# Fitting a minibinder to a phage tail protein

The surface this binder covers is made mostly of loops, with a few strand residues alongside. It belongs to a phage tail family protein from Staphylococcaceae, and mixes exposed hydrophobic side chains with charged ones.

Target sequence, possibly a single domain: MLEDRWIKIITEKGTVDAQDLLPGFMFSELRMDSPEVVSNNLTMSGKDGEMPGQLTFAPFNITVKCGFDGWDESDAYLAEMKLREIFALRERYVVVSSQMPSVKYPVEYVSINQNLEQIPFIEFEVSLKVYKGYSESLYETNQYNKTSDKWQFGNGLLVNDDIKYKHNTTSFKIFNGSSDTIAPFPHRHKLIIKINVNAPKGFKLINRTTGDVFEYKKAITKSKQIIINGIYPTIDGKRVGIDTNHEWLTLSPGYNDIEIIGTDITEPTAEFIFPFIYR

Starting binder, 94 residues: MSEKEMQKKIPKILHLIEYMEDLSKSKKEEIKEIILDILKNIIKSYGSNDEIDNKVEKEFEKVLDEIINDGDFEKLEDKAFDIIMEYLEKAKKN

Backbone model:
Amino acid sequence: MLEDRWIKIITEKGTVDAQDLLPGFMFSELRMDSPEVVSNNLTMSGKDGEMPGQLTFAPFNITVKCGFDGWDESDAYLAEMKLREIFALRERYVVVSSQMPSVKYPVEYVSINQNLEQIPFIEFEVSLKVYKGYSESLYETNQYNKTSDKWQFGNGLLVNDDIKYKHNTTSFKIFNGSSDTIAPFPHRHKLIIKINVNAPKGFKLINRTTGDVFEYKKAITKSKQIIINGIYPTIDGKRVGIDTNHEWLTLSPGYNDIEIIGTDITEPTAEFIFPFIYR
Amino acid sequence: MSEKEMQKKIPKILHLIEYMEDLSKSKKEEIKEIILDILKNIIKSYGSNDEIDNKVEKEFEKVLDEIINDGDFEKLEDKAFDIIMEYLEKAKKN
Repeated sequence: MLEDRWIKIITEKGTVDAQDLLPGFMFSELRMDSPEVVSNNLTMSGKDGEMPGQLTFAPFNITVKCGFDGWDESDAYLAEMKLREIFALRERYVVVSSQMPSVKYPVEYVSINQNLEQIPFIEFEVSLKVYKGYSESLYETNQYNKTSDKWQFGNGLLVNDDIKYKHNTTSFKIFNGSSDTIAPFPHRHKLIIKINVNAPKGFKLINRTTGDVFEYKKAITKSKQIIINGIYPTIDGKRVGIDTNHEWLTLSPGYNDIEIIGTDITEPTAEFIFPFIYR
Repeated sequence: MSEKEMQKKIPKILHLIEYMEDLSKSKKEEIKEIILDILKNIIKSYGSNDEIDNKVEKEFEKVLDEIINDGDFEKLEDKAFDIIMEYLEKAKKN
């Protein structure tokens, strides 16, 4: 029972497993408040011609229920002080728990409150704000390894040989296991696309499923990788957005049909890097 | 203009901001005027009210002036994005 329950706090300084740091600590559950759905009239009607608007998620709170086994109620103040050292950080961080080990919550600290109704058991509720308004898969598409324990997406999907995020063809599929469209604009969802291609007159990157078209208008060789970080393309760290059509790709839930086209293009490679997002 | 054509003007503004970073001060001033003209066209298309419209123009121009005077580019680019997005949210509610 206790071996199956844990919560980890991930910061720039590393990962803290609360069970290893605090004697008697017990994680019991992570409760998610219902996210508020905000109708956004920044419509992308041109993508399908039938979608007059997009929904966004407001930030929401999660509640971590935890306690201390083997402590008495006179120790409650000390227990709360110990919890503050782990959770009451001034910076944003990530939590992952045994309840959904393939899902991470990017959070900021809100509060700690003791549940006095659980005496003599010392119980606390830690409130954290999911400031993005969504949770993410623990790993991104480039971090899954078929020969390691990094092989499960947060929605219960498993990494397998049929799902690829690196391709060397001009036509291929990209699977988005998210509950929503990955949209770098206006929602700032993470999507990184790396392309190497010989394109003497530039190229277009097309998502046939969504209708999105990205165009790079200058000549490029495969030795010069273009990295499209959302709406910000770079080559060798230099920003090249001025040389584009100023458009971006999105990925709808499920399979997306991707195509690279251009005059006399050869030797394309593409990599798509993003986490899945969940509401 | 269509909603889609309007929406792609926002990444165009940001790409122009990126383009101006390494230019001479006089070239940056030329790009600033192009950016402000695009912003004015966005504001004209949404037409919220004079107070909101003037405030966003002034706030955005201040960010461009800070970029021209070698301010922290990454922070100022993010601020420019946020100013435009906050305006669009306010304009939609009016």

Binder helix 1 runs past the target's Phe185, Trp248, His246 and Ile242, while helix 4 meets the target's Phe185, Arg188 and Arg239. Every structure and outcome here is a computer prediction of binding, not a measurement. Each variant is built from, and compared with, the best design so far.

## 1. L16M and E18Q

The pair is predicted to be tolerated, but brings no gain and is not kept. Binder Met16 only grazes the target's Ile242, where leucine rested. Gln18 stays against the target's Tyr232 and Arg239 without glutamate's salt bridge. Binder Glu21 pairs with that arginine instead, which may compensate.

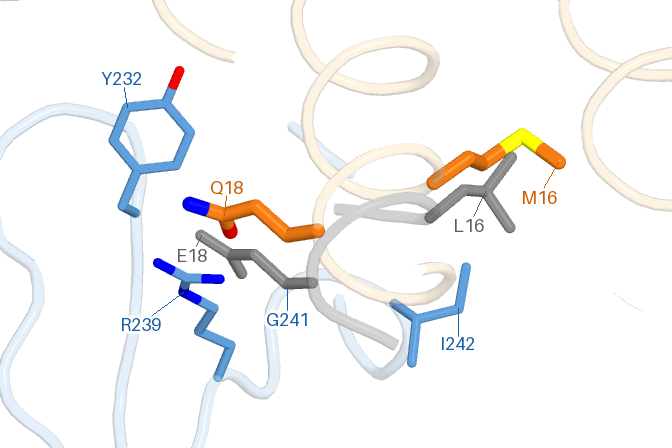
L16M and E18Q near target Tyr232, Arg239 and Ile242, with old side chains gray, new ones orange and target residues blue. Only one of the repeated predictions is pictured each time, with dashes for its possible hydrogen bonds; the text follows the consensus of the predictions, so the two can differ.

## 2. H15Q

This substitution scores far below the starting design. Binder His15, in helix 1, hydrogen-bonds to the target's His246 and to the backbone of its Ile231 and Gly241. With glutamine, no reliable binding arrangement emerges. The flexible amide probably cannot reproduce the ring's fit and hydrogen-bond geometry.

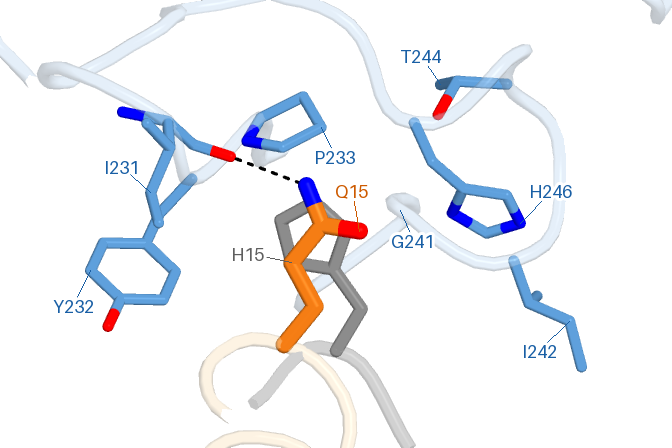
H15Q among target Ile231, Gly241 and His246.

## 3. K4S and K12Q

Together these are predicted to be severely damaging. In binder helix 1, Lys4 has no consistent target contact at this stage, while Lys12 leans on the target's His246. The variant cannot be placed with confidence, and neither substitution can be blamed separately.

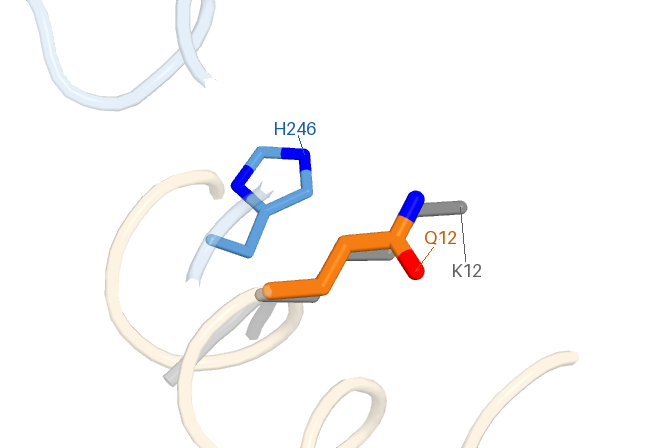
K12Q beside target His246.

## 4. I10E and F73E

The variant falls far below the starting design, and its docking is uncertain. Binder Ile10 lies against the target's Phe185, while Phe73 in helix 4 brushes the target's Arg239. A carboxylate facing an aromatic ring is a plausible problem, though either new glutamate could contribute.

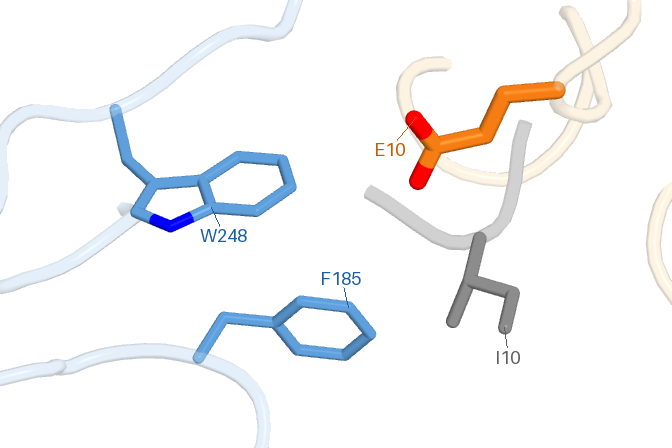
I10E near target Phe185 and Trp248, with the variant laid onto the earlier design's pose.

## 5. Y19L and K92W

This combination is predicted to be damaging. Binder Leu19 keeps tyrosine's contact with the target's Ile242, and Trp92 reaches the target's Pro52 and Leu55, where lysine had no steady partner. However, the binder shifts and its Leu16 leaves Ile242, so the new contacts may come at the expense of overall fit.

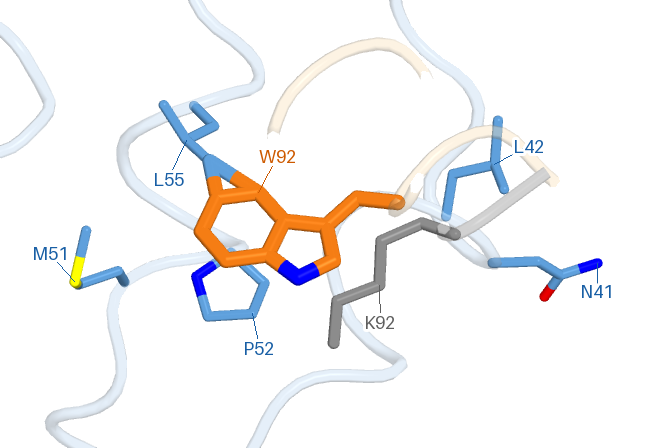
K92W near target Met51, Pro52 and Leu55.

## 6. K12M

Methionine scores above the starting design and is carried forward. Like lysine, it rests on the target's His246, so a flexible, nonpolar side chain appears to suit that ring better. Contacts also rearrange around the target's Arg239: binder Glu21 and Glu74 form salt bridges in place of Glu77, and Phe73 settles against it.

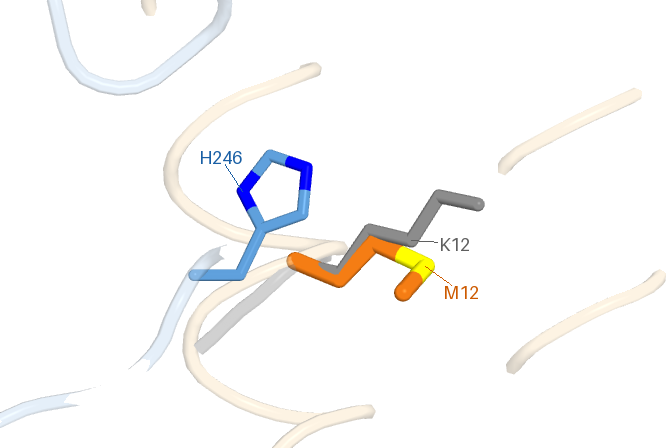
K12M beside target His246.

## 7. M85F and E89H

These helix 4 substitutions are predicted to be strongly damaging. Binder Met85 nestles against the target's Phe185 and Pro186, and Glu89 skims the target's Leu55. The variant has no dependable placement. A rigid ring may not fit where methionine bends, but the two effects are not separated.

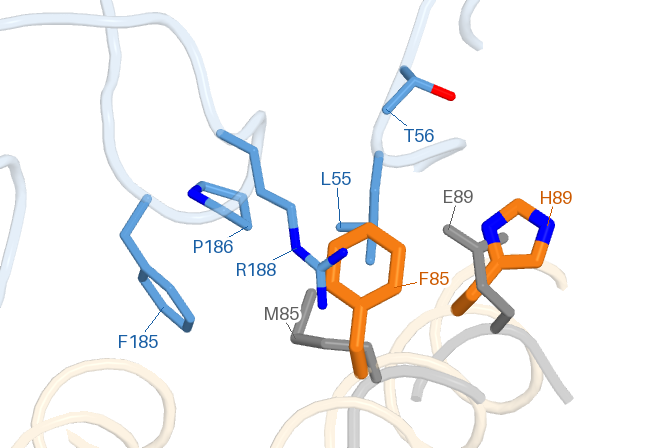
M85F and E89H near target Leu55, Phe185 and Pro186, with the variant laid onto the earlier design's pose.

## 8. E74D and E89R

The variant scores level with the best design so far, which stays in place. Binder Asp74, though shorter than glutamate, preserves the salt bridge to the target's Arg239. Arg89 gives up a marginal contact with the target's Leu55, and binder Pro11 loses touch with the target's Phe185, at no evident net cost.

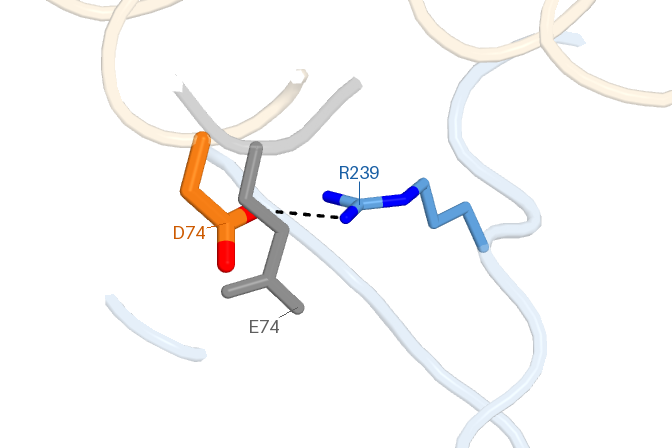
E74D beside target Arg239.

## 9. S2K and E77Q

The predicted damage from this pair is large. Binder position 2, in a loop, has no steady target contact either way. Gln77 rests on the target's Tyr232, which glutamate only brushed. The binder moves, however, losing contacts present in the K12M design: Lys4's salt bridge to the target's Asp212, and Lys92 against the target's Gly53. The local changes do not explain the movement.

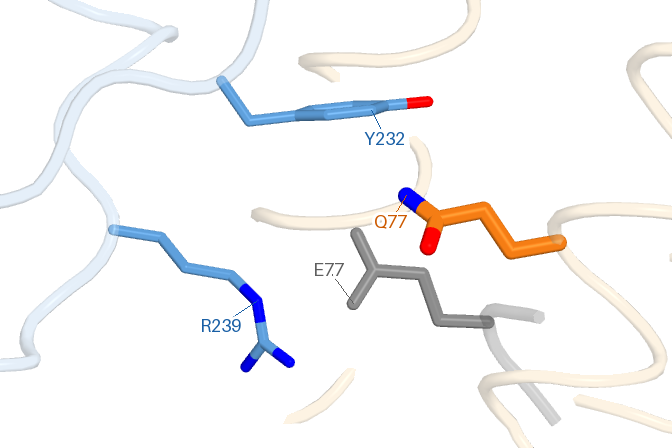
E77Q near target Tyr232 and Arg239.

## 10. Q7M and K92L

The pair is predicted to be advantageous, and both substitutions are kept. Binder Met7 sits against the target's Phe185 and Pro186, which glutamine scarcely reached. At position 92, lysine's hydrogen bond to the backbone of target Gly53 gives way to leucine's contact with target Leu55. Both add hydrophobic packing, a likely source of the shared gain.

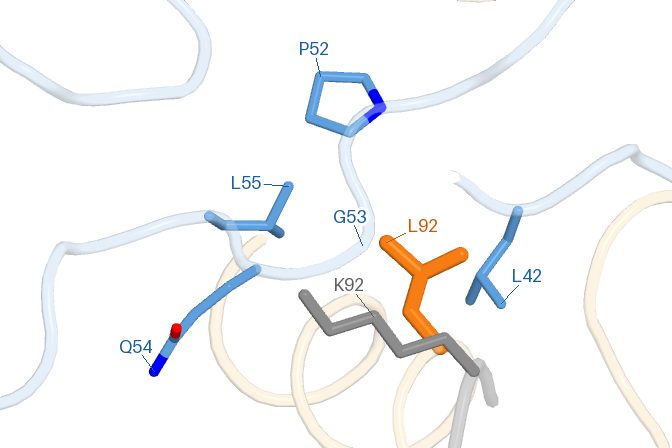
K92L near target Gly53 and Leu55.

## 11. E3S and L14I

This variant scores above the best design so far and replaces it. Binder Glu3 hovered at the target's Glu50–Pro52 loop, whereas Ser3 hydrogen-bonds to the Glu50 backbone and touches Met51. Ile14 keeps leucine's contact with the target's Tyr232, and binder Glu89 closes on the target's Leu55. Trading an acid near Glu50 for a small hydrogen-bonding group may help, though Ile14 could matter too.

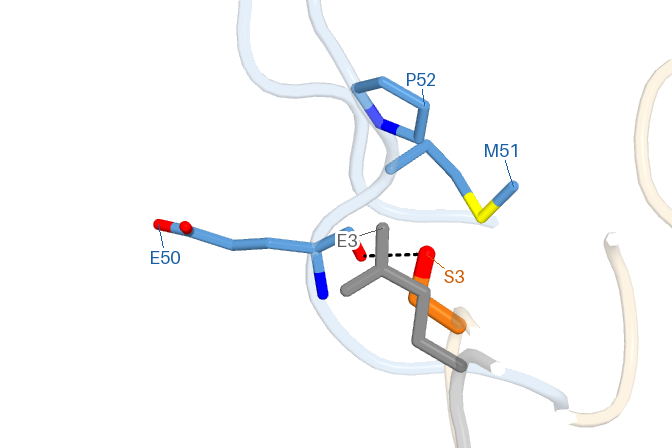
E3S beside target Glu50, Met51 and Pro52.

## 12. Y46R and E89D

Here the variant scores below the best design so far. Tyr46, in binder helix 2, covers the target's Met51, but arginine finds no lasting partner. The shorter Asp89 hardly reaches the target's Leu55. Binder Leu92 picks up Met51, while Lys4 loses its salt bridge to the target's Asp212. Thinner packing on these loops may explain the decline.

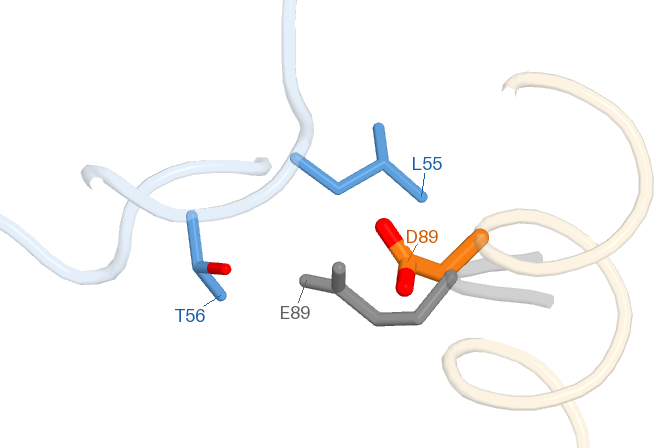
E89D near target Leu55 and Thr56.

## 13. K4M and K44E

These substitutions are predicted to be damaging. Binder Lys4 pairs with the target's Asp212 and lies along its Glu247 and Trp248, while methionine only brushes the target's Met44. Binder position 44 makes no steady contact in either form. Binder Lys8 and Leu16 also lose packing. Removing a positive charge near two target acids is a plausible cause, though not an isolated one.

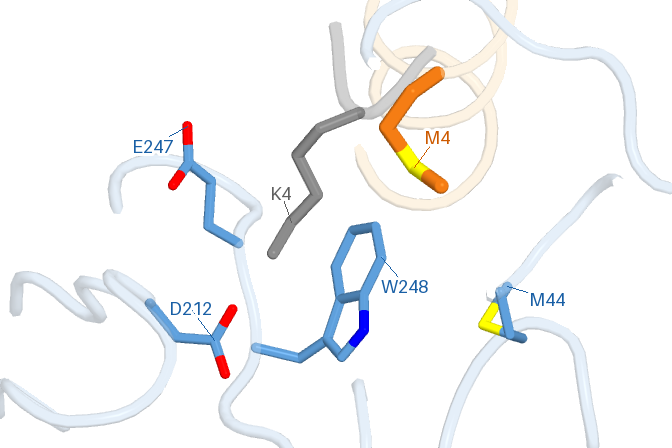
K4M near target Met44, Asp212, Glu247 and Trp248.

## 14. I10M

The substitution scores far below the best design so far. Binder Met10 still meets the target's Phe185, and Phe81 and Leu92 gain contacts. But binder Lys4 parts from the target's Asp212, and Leu16 from its Ile242. Isoleucine's branched shape may seat helix 1 in a way that hydrophobicity alone cannot.

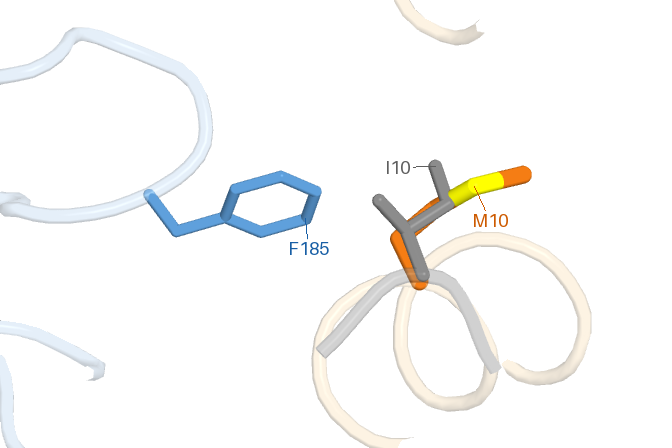
I10M beside target Phe185.

## 15. L36M

Methionine is predicted to be tolerated, without a gain, so leucine stays. Neither residue at this position in binder helix 2 engages the target, consistent with a conservative swap having little effect.

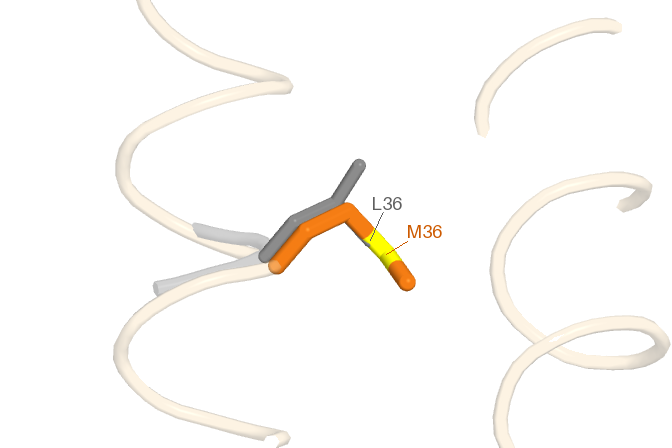
L36M, with no target residue close enough to be drawn.

## 16. P11V and K40R

The pair scores about the same as the best design so far and is not adopted. Binder Val11 touches the same target residues as proline: Phe185, Ile231, His246 and Trp248. Compact, nonpolar shape seems sufficient here. Position 40 stays clear of the target. Binder Glu18 regains a salt bridge to the target's Arg239, while Lys4 loses its link to the target's Asp212.

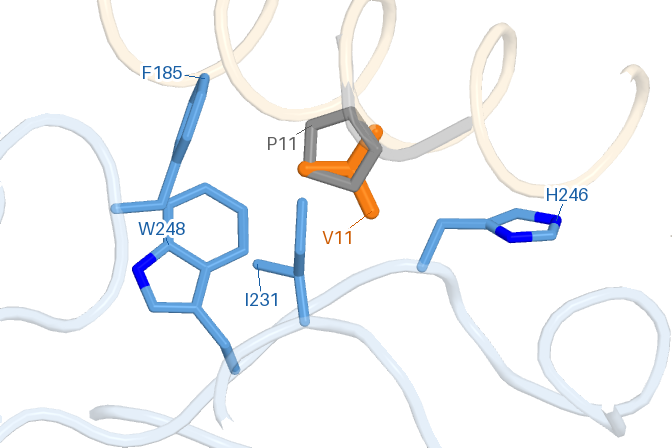
P11V among target Phe185, Ile231, His246 and Trp248.

## 17. L16K

Lysine is predicted to be severely damaging. Binder Leu16 rests against the target's Ile242, and the variant yields no trustworthy complex. Since methionine was tolerated in variant 1, the likely trouble is a charge at a hydrophobic contact.

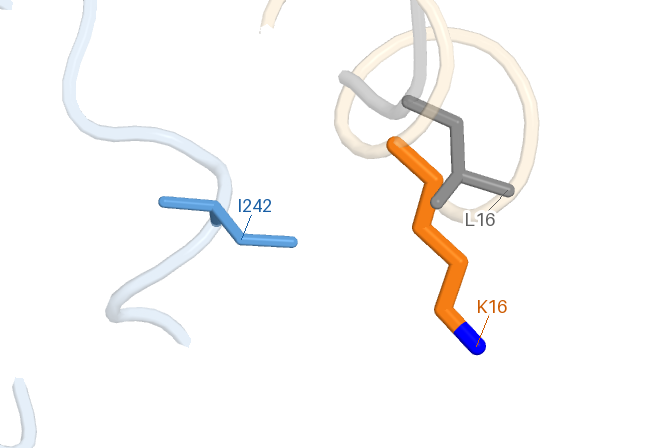
L16K beside target Ile242.

## What this target wants from a binder

The best design overall is variant 11, carrying E3S, Q7M, K12M, L14I and K92L. It scores far above the start, with a confidently predicted interface.

Final binder: MSSKEMMKKIPMIIHLIEYMEDLSKSKKEEIKEIILDILKNIIKSYGSNDEIDNKVEKEFEKVLDEIINDGDFEKLEDKAFDIIMEYLEKALKN

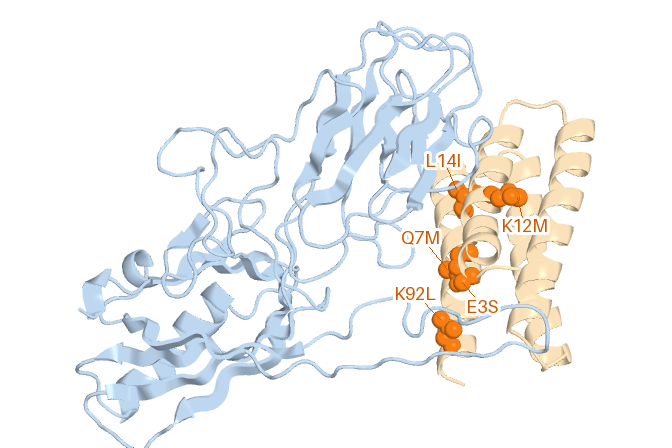
The final complex, with the target pale blue, the binder pale orange and side chains that differ from the start as orange spheres.

The predictions favor a largely hydrophobic face on binder helix 1, with His15 hydrogen-bonding to the target's backbone and His246. Around it, they favor Ile10 on the target's Phe185, compact proline or valine at 11, methionine at 12 against the target's His246, and a nonpolar residue at 16 against the target's Ile242.

Evidence from paired substitutions also supports binder Met7 and Met85 by the target's Phe185, Ser3 and Tyr46 by its Met51, Ile14 by its Tyr232, and Leu92 by its Leu55. Complementary charges line the edges: binder Lys4 and Lys8 face the target's Asp212 and Glu247, and an acid pairs with the target's Arg239, though which acid seems flexible.

The clearest things to avoid, by these predictions, are glutamine at binder position 15, lysine at 16 and methionine at 10. New contacts deserve caution too when they come with a shift of the whole binder.